Scientist: Acyl carrier proteins are small and acidic, so an antibody has to grip a compact surface where charged and polar groups sit beside nonpolar ones. Which side chains suit such a site on this acyl carrier protein, from the Terrabacteria group?

The target sequence is: MIFEKVSQMIASKFNVAADTLTPETLLKEDLNIDSLESVELIMELEETFSLSVKDQDMATLKTVGDIVNYITSHANKRA

The starting antibody Fv is: VH: EVQLQQSGAELVKPGASVKLSCTASGFTFKYFLIHWVKQRPEKGLEWIGRIFPGIGTTKYDPKFQDKATITADTSSNTAYLQLSSLTSEDTAVYYCAGSETFFLLYWGQGTTLTVSS VL: DIQMTQSPASLSASVGETVTITCRASGNIDGSLAWYQQKQGKSPQLLVYNADVLGDGVPSRFSGSGSGTQYSLKINSLQPEDFGSYYCQHFSAYGTTFGGGTKLEIK

Modelled complex:
């Protein structure tokens, strides 16, 4: 389950409870993830899901659900 | 395999309320957004709202804010749509649909609601 | 509050033809658009998400395209099973909106 894996990663990295995260959770406004932390999260997502996030796509990843959506369309399903 | 199984057809009188159900299997229910969609005869699709069952947070189209109430029970993997003060305009097929994100990957079979005196 | 204008409302075509259905958003939606097919008497089924990504098991004769406010679904070499209704959907964290639908009929 992509949502579960993403939520657990965010919870571990940013010390929040995974069971409070929803697809609607905003990375910046709800979790206070800043620009540097966003880059670090993106790098971990790239490694975990074997994908490359294009620079122009980074601004579109505002919520947990946006991240799940991006992984769904770009990740190697057998990685 | 992910499946959304909806309750059977309903025939109700104007002014009554009805509660439709959508039971999920084959996935972790609390991690899905569950949407409700209305389709009147020979009409298009209208989004009613959605729920995230893990927390119970909801969003509604303003058109349905005073008509519909969406709830969920994670112990039974079931989402519900309650429609109040029924009129003939509520006669429609109602679908539940969902995924782990905002587009609608899995769809239930639909429940036909007929409001008739 | 994004509104979706889908055109045409109905379309007649023959098997083997290529057709294009369009959706216009009232504001920039950055590719947050899906396409659904609904055959008569059946539930809708996902065809395309994120504007141009085919859903699993969807035939390659379907393709989505577009950006900003203008989006299209193209069906190459129509098959008998492709006749039915088609809907676009703008999806977001804040809500969702369907287009008015396109009924694709056999000529």
């Amino acid at each position: 389950m992509i949502f579960e894996k993403v939520s657990q990663m965010i919870a571990s990295k940013f010390n929040v409870a995974a069971d409070t995260l929803t697809p609607e959770t905003l990375l910046k406004e709800d979790l206070n993830i800043d620009s540097l932390e966003s880059v670090e999260l993106i790098m971990e997502l790239e490694e975990t899901f074997s994908l490359s996030v294009k620079d122009q796509d980074m601004a579109t990843l505002k919520t947990v659900g946006d991240i799940v959506n991006y992984i769904t369309s770009h990740a190697n399903k057998r990685a | 395999e992910v499946q959304l199984q909806q309750s059977g057809a309903e025939l109700v009188k104007p002014g009554a309320s009805v509660k439709l159900s959508c039971t999920a299997s084959g996935f972790t229910f609390k991690y899905f957004l569950i949407h409700w969609v209305k389709q009147r005869p020979e009409k298009g699709l209208e989004w009613i709202g959605r729920i995230f069952p893990g927390i119970g947070t909801t969003k509604y189209d303003p058109k349905f804010q005073d008509k519909a109430t969406i709830t969920a029970d994670t112990s039974s993997n079931t989402a519900y749509l309650q429609l109040s003060s029924l009129t003939s305009e509520d006669t429609a097929v109602y679908y539940c649909a969902g995924s782990e994100t905002f587009f609608l990957l899995y769809w239930g079979q639909g429940t036909t609601l007929t409001v008739s005196s | 509050d994004i509104q979706m204008t889908q055109s045409p409302a109905s379309l007649s075509a023959s098997v083997g033809e290529t057709v294009t259905i369009t959706c216009r958003a009232s504001g920039n939606i950055d590719g947050s658009l899906a396409w659904y097919q609904q055959k008569q008497g059946k539930s809708p089924q996902l065809l395309v998400y994120n504007a141009d990504v085919l859903g699993d098991g969807v035939p390659s004769r379907f393709s989505g395209s577009g950006s900003g406010t203008q989006y299209s679904l193209k069906i190459n070499s129509l098959q008998p099973e492709d006749f039915g209704s088609y809907y676009c959907q703008h999806f977001s964290a804040y809500g969702t909106t369907f287009g008015g639908g396109t009924k694709l009929e056999i000529k």

Colleague: The structures and binding effects here are all computed, not measured. Numbering runs sequentially along each chain. At the start, the heavy chain covers the target's N-terminus and its loop around Pro23 and Glu24, with CDR-H3 reaching the helix that carries Asn69 and Ser73. The light chain meets that helix too. Each variant is compared with the parent, the best design up to then.

Scientist: Is light-chain N50Y deleterious to binding?

Colleague: Yes, it is predicted to be strongly deleterious. Asn50, in CDR-L2, hydrogen-bonds to the target's Asn69 and Ser73. With tyrosine, the complex cannot be modelled confidently, so I can only infer that the ring fits poorly among its present neighbours. The parent stays.

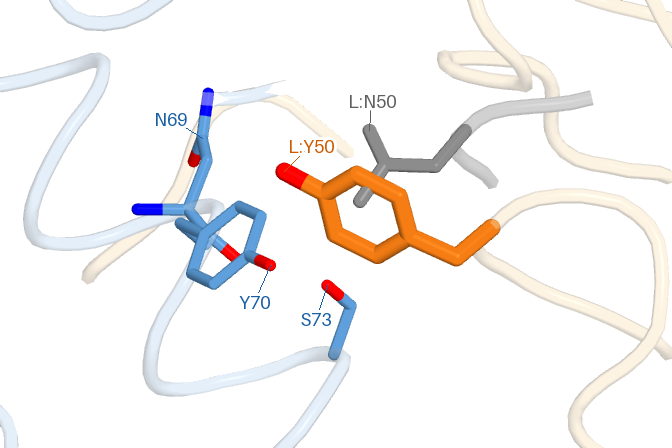
Light-chain N50Y near target Asn69, Tyr70 and Ser73, with the old side chain gray, the new one orange and target residues blue. The close-ups each come from a single predicted structure, whose polar contacts are dashed; the text counts only contacts that most of the models share.

Scientist: Would you expect light-chain A93H to loosen the hold?

Colleague: Yes, the predicted hold loosens. Ala93, in CDR-L3, only grazes the target's Glu24 and Thr63. Histidine may be too bulky there, though the variant has no dependable pose to show it. Alanine stays.

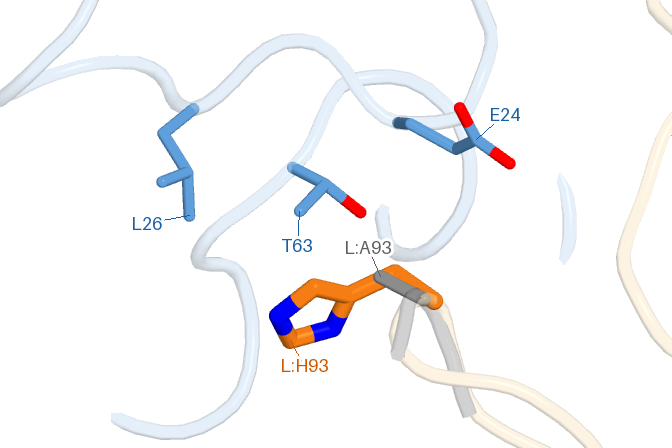
Light-chain A93H with target Glu24, Leu26 and Thr63.

Scientist: What does light-chain D56Q do to binding?

Colleague: Nothing notable; computed binding holds steady. Asp56, in CDR-L2, has no consistent contact in this parent, and glutamine merely brushes the target's Asn76. Little seems at stake, and aspartate is kept.

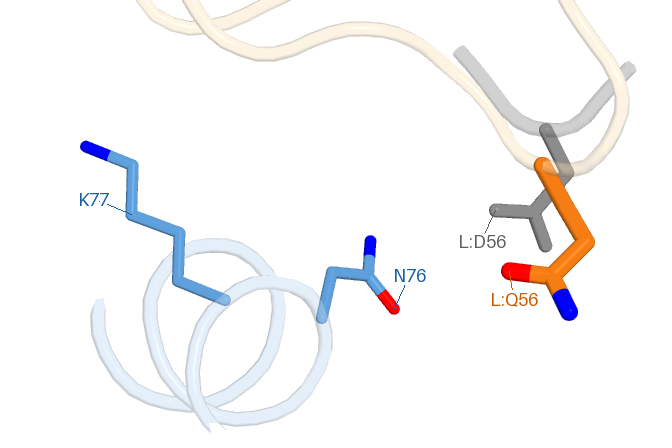
Light-chain D56Q with target Asn76 and Lys77.

Scientist: Suppose someone swapped in heavy-chain E100D. Would that be an upgrade?

Colleague: No, a predicted downgrade. Glu100, in CDR-H3, lies against the target's Met1 and Phe3 and hydrogen-bonds to the backbone of Ile2 and Phe3. A carboxylate suits the free backbone NH groups at the start of a helix. Aspartate, one carbon shorter, may not reach them, although its pose is uncertain. Glutamate remains.

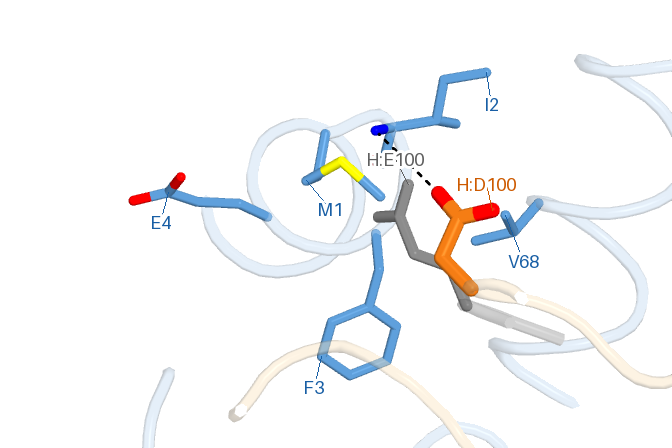
Heavy-chain E100D with target Met1, Ile2, Phe3 and Glu4.

Scientist: How would light-chain Y49T change the interaction?

Colleague: It is expected to strengthen it. Tyr49, a framework residue, rests on the target's Thr72 and Ser73 and hydrogen-bonds to the Thr72 backbone. Threonine only skims Asn69 and Ser73, but heavy-chain Phe103 now meets Thr72. Heavy-chain Tyr31 also gains a hydrogen bond to target Glu4, and Glu100 packs against target Ile2, while Phe102 loses target Glu24. Removing the ring probably lets the heavy chain settle better. This becomes the parent.

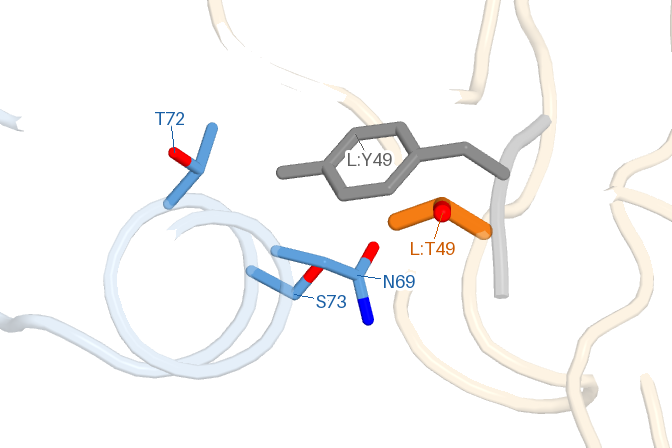
Light-chain Y49T with target Asn69, Thr72 and Ser73.

Scientist: Is heavy-chain L33F/F102G with light-chain N50T deleterious?

Colleague: Yes, severely so in the prediction. In the parent, heavy-chain Leu33 and Phe102 both touch the target's Pro23, Phe102 also covers Gly65, and light-chain Asn50 bonds to Asn69 and Ser73. The edits enlarge one nonpolar side chain, remove another and alter a hydrogen-bonding partner. No reliable pose emerges, and the blame cannot be divided. None is kept.

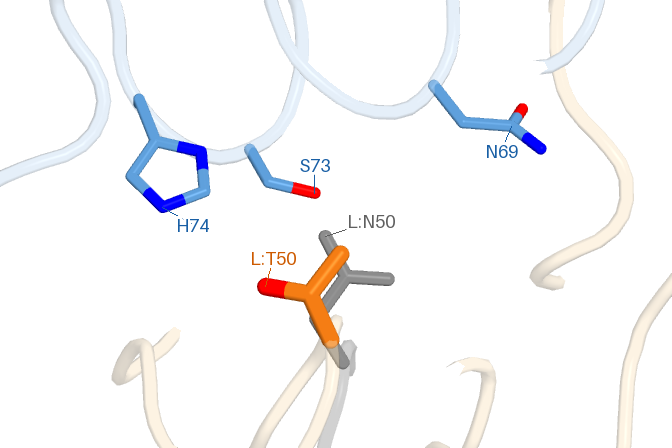
Light-chain N50T with target Asn69, Ser73 and His74.

Scientist: Would you expect light-chain V53Q to loosen the hold?

Colleague: Yes, it loosens in the model. Valine and glutamine at this CDR-L2 position both lie against the target's Ser73 and His74. Light-chain Thr49 gains contact with Ser73, and heavy-chain Thr28 loses target Met1. Those shifts explain little; perhaps a compact nonpolar group fits better than a flexible amide. Valine stays.

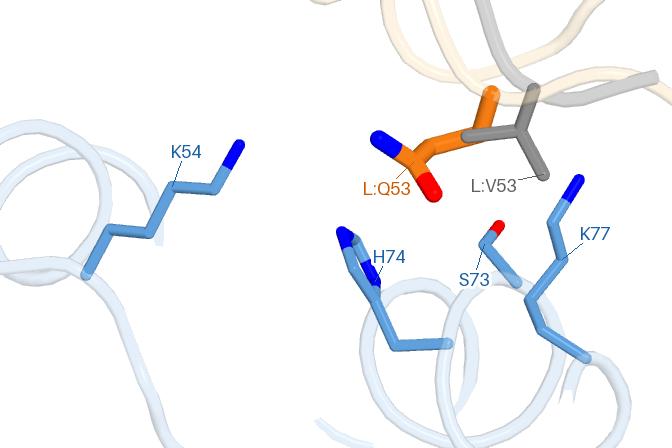
Light-chain V53Q with target Ser73, His74 and Lys77.

Scientist: What does light-chain N50Y do to binding in the current parent?

Colleague: It greatly strengthens predicted binding. Asparagine's hydrogen bonds give way to a ring spread across the target's Asn69, Tyr70, Ser73 and His74. CDR-H3 adjusts too: Thr101 trades target Gly65 and Val68 for Thr72, and Phe102 packs against Asn69 and bonds to it through its backbone. Light-chain Phe91 loses Asn69.

The only difference from the earlier N50Y variant is Y49T, so the effect depends on that neighbour. My inference is that adjacent tyrosines crowd each other, whereas threonine leaves room. This is the new parent.

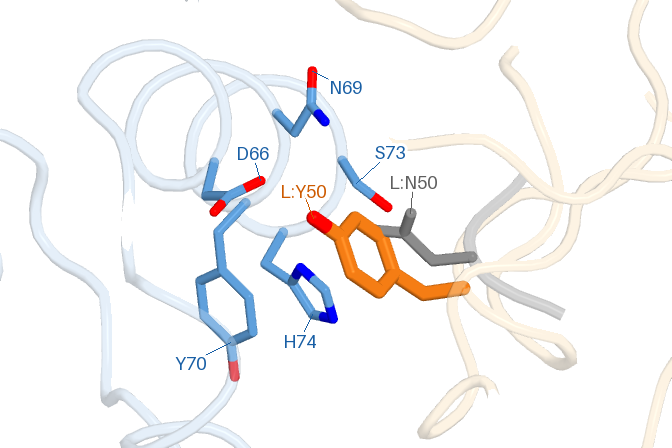
Light-chain N50Y with target Asn69, Tyr70, Ser73 and His74.

Scientist: Suppose someone swapped in heavy-chain Y31F/F32V/I55N. An upgrade?

Colleague: Yes, a predicted upgrade. In CDR-H1, Phe31 keeps tyrosine's packing against the target's Met1, Phe3 and Glu4, without the hydrogen bond to Glu4. Val32 largely withdraws from Met1. In CDR-H2, Ile55 lay against target Thr20 and Thr22, while asparagine just grazes Thr22. The edited sites thus lose contact, but light-chain Tyr50 gains a hydrogen bond to the target's Tyr70 backbone, and light-chain Val53 reaches Lys77. The antibody may be seating better overall, though no single edit can take the credit. All three carry forward.

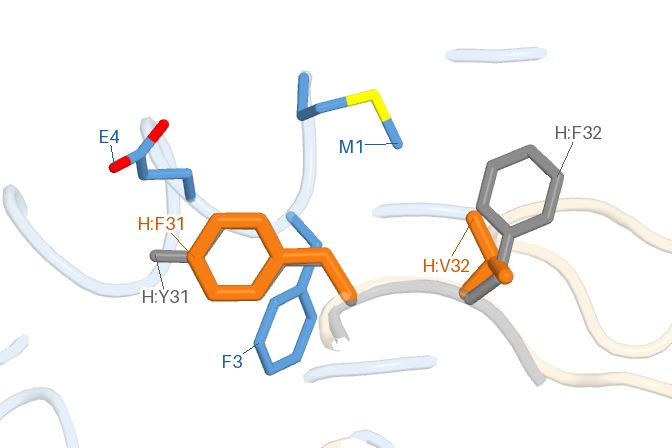
Heavy-chain Y31F/F32V with target Met1, Phe3 and Glu4.

Scientist: How would heavy-chain F102E change the interaction?

Colleague: It is expected to weaken it. Phe102 spans the target's Pro23, Gly65 and Asn69. Glutamate keeps the Asn69 packing and backbone bond but loses Pro23 and Gly65. A charge probably suits that nonpolar patch badly, especially near target Asp66. A new salt bridge from heavy-chain Lys59 to target Glu24 does not compensate, and phenylalanine stays.

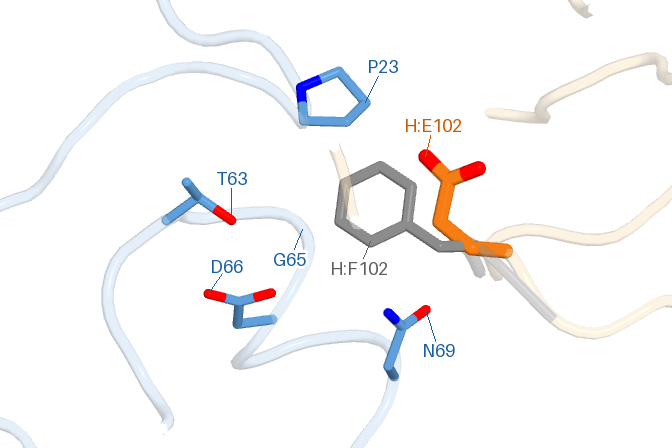
Heavy-chain F102E with target Pro23, Gly65, Asp66 and Asn69.

Scientist: Is heavy-chain L33P deleterious?

Colleague: Yes, highly deleterious by the computation. Leu33, in CDR-H1, sits against the target's Pro23, which proline scarcely reaches, and heavy-chain Phe31 loses target Met1. Proline also restricts the backbone, so it may distort the loop. Leucine is retained.

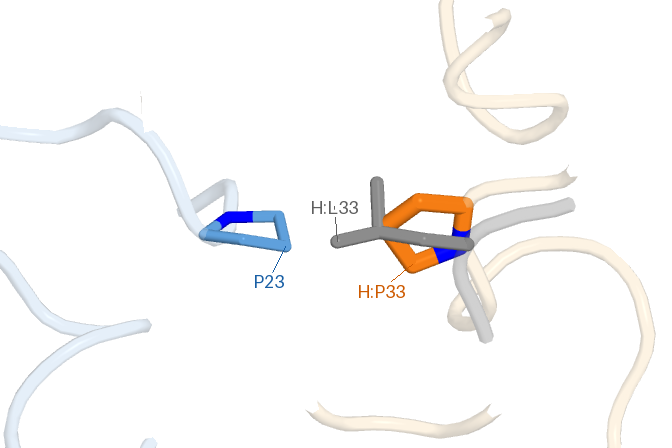
Heavy-chain L33P with target Pro23.

Scientist: Would you expect heavy-chain L33K to loosen the hold?

Colleague: Yes, the modelled hold loosens sharply. Lysine still touches the target's Pro23, but light-chain Tyr50 loses its bond to the Tyr70 backbone. Alongside the proline result, this suggests that the position needs both reach and nonpolar character, since Pro23 offers a charge no partner. The parent is unchanged.

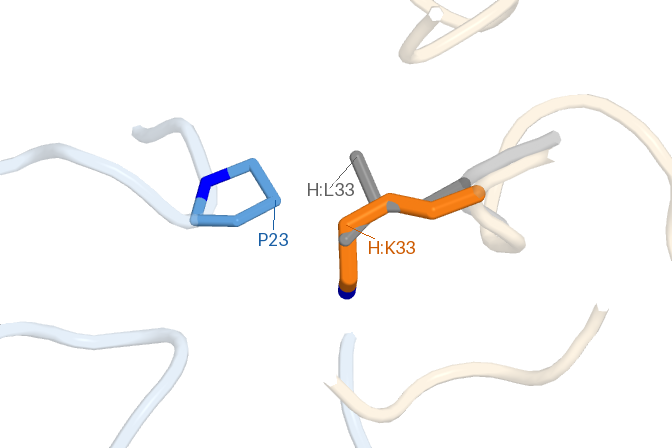
Heavy-chain L33K with target Pro23.

Scientist: What does heavy-chain F52W/F103M with light-chain L54I do?

Colleague: It greatly weakens predicted binding. Tryptophan at heavy-chain 52, in CDR-H2, covers the same target residues as phenylalanine: Phe3, Thr22 and Pro23. Methionine gives up Phe103's packing against target Asn69 and Thr72, and light-chain Ile54 loses leucine's backbone bond to target Lys77. Heavy-chain Thr28 and Phe31 leave Met1, and light-chain Tyr50 loses its hydrogen bond, although the Lys59 salt bridge appears. Both ends of the interface seem to suffer, with no edit isolated as the cause. All are dropped.

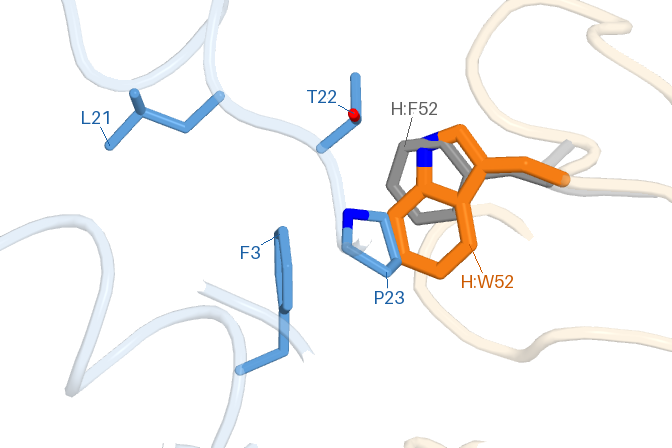
Heavy-chain F52W with target Phe3, Thr22 and Pro23.

Scientist: Suppose someone swapped in heavy-chain F52R with light-chain T49D/D56N. An upgrade?

Colleague: No, a large predicted downgrade. Arginine brings a charge to the mostly nonpolar patch that heavy-chain Phe52 covers. Aspartate replaces light-chain Thr49, which now hydrogen-bonds to the target's Ser73, and asparagine removes the charge of Asp56, which now forms a salt bridge with target Lys77. Any of these could matter, and the pose is too uncertain to say more. The parent stands.

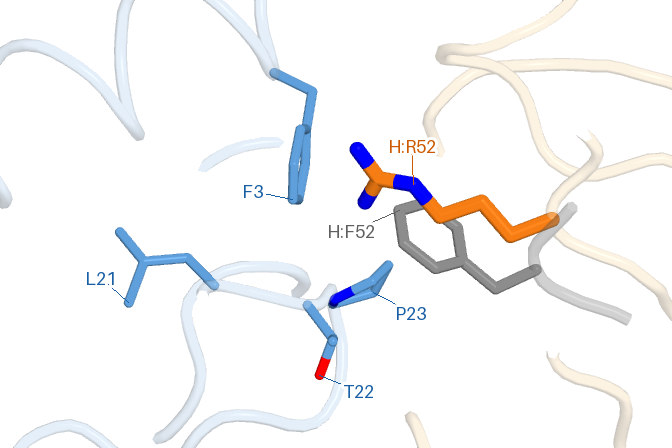
Heavy-chain F52R with target Phe3, Thr22 and Pro23.

Scientist: How would heavy-chain F27W/F102L with light-chain Y50H change the interaction?

Colleague: It would weaken it greatly, according to the prediction. The pose shifts. Trp27, in CDR-H1, loses phenylalanine's faint contact with the target's Met1. Leu102 keeps Pro23 but trades Gly65 and Asn69 for Glu24 and Thr63. Light-chain His50 hydrogen-bonds to Asn69 in place of tyrosine's broad packing, and heavy-chain Glu100 lets go of target Ile2. New salt bridges to target Glu24 and Lys62 apparently cannot replace that fit, though the edits' shares are unknown. None carries forward.

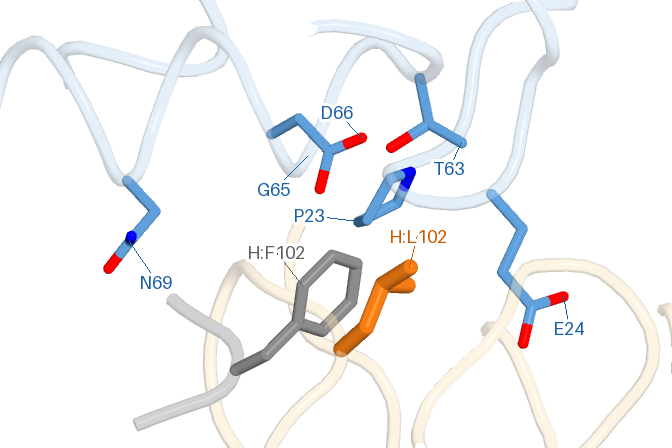
Heavy-chain F102L with target Pro23, Glu24, Thr63, Gly65 and Asn69.

Scientist: Is heavy-chain T101V deleterious?

Colleague: Yes, the computed loss is large. Valine keeps threonine's contacts with the target's Asn69 and Thr72 and adds Val68. The Lys59 salt bridge appears, while light-chain Tyr50 loses its bond to the Tyr70 backbone. That hardly explains so large a drop. Since the side chains are similar in shape, the hydroxyl may matter, perhaps in organising CDR-H3. Threonine stays.

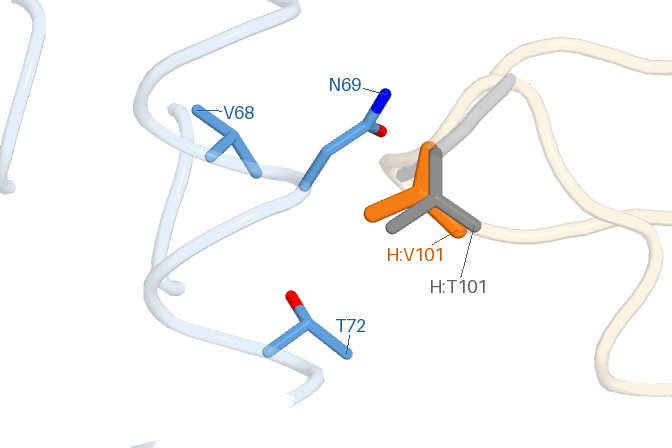
Heavy-chain T101V with target Val68, Asn69 and Thr72.

Scientist: Which design comes out best overall?

Colleague: The one with light-chain Y49T/N50Y and heavy-chain Y31F/F32V/I55N. It is predicted to bind far better than the start, with a confidently modelled interface.

Its sequence is: VH: EVQLQQSGAELVKPGASVKLSCTASGFTFKFVLIHWVKQRPEKGLEWIGRIFPGNGTTKYDPKFQDKATITADTSSNTAYLQLSSLTSEDTAVYYCAGSETFFLLYWGQGTTLTVSS VL: DIQMTQSPASLSASVGETVTITCRASGNIDGSLAWYQQKQGKSPQLLVTYADVLGDGVPSRFSGSGSGTQYSLKINSLQPEDFGSYYCQHFSAYGTTFGGGTKLEIK

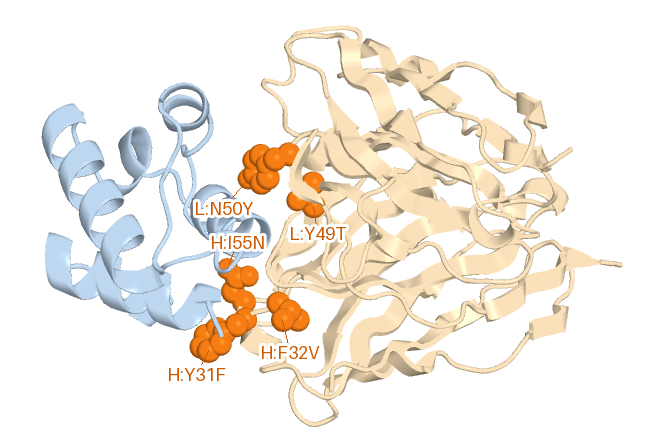
The whole final complex, with the target pale blue, the binder pale orange and side chains that differ from the start as orange spheres.

Scientist: So what does this target want from a binder?

Colleague: At the target's N-terminus, the predictions favor a full-length glutamate at heavy-chain 100 for the backbone, with a ring at 31 alongside. Around target Pro23, they favor nonpolar packing from heavy-chain Leu33, Phe52 and Phe102, while heavy-chain Arg50 pairs with target Glu24. Along the Asn69 helix, heavy-chain Thr101 and Phe103 join light-chain Tyr50, which is favored with the small Thr49 beside it. Light-chain Val53, Leu54 and Asp56 meet target Lys77 at the edge.

They disfavor charges at heavy-chain 33 and 102, proline at 33, aspartate at 100 and valine at 101. On the light chain, avoid tyrosines at both 49 and 50, glutamine at 53 and histidine at 93. Extra salt bridges do not rescue predicted binding when the central fit is disturbed.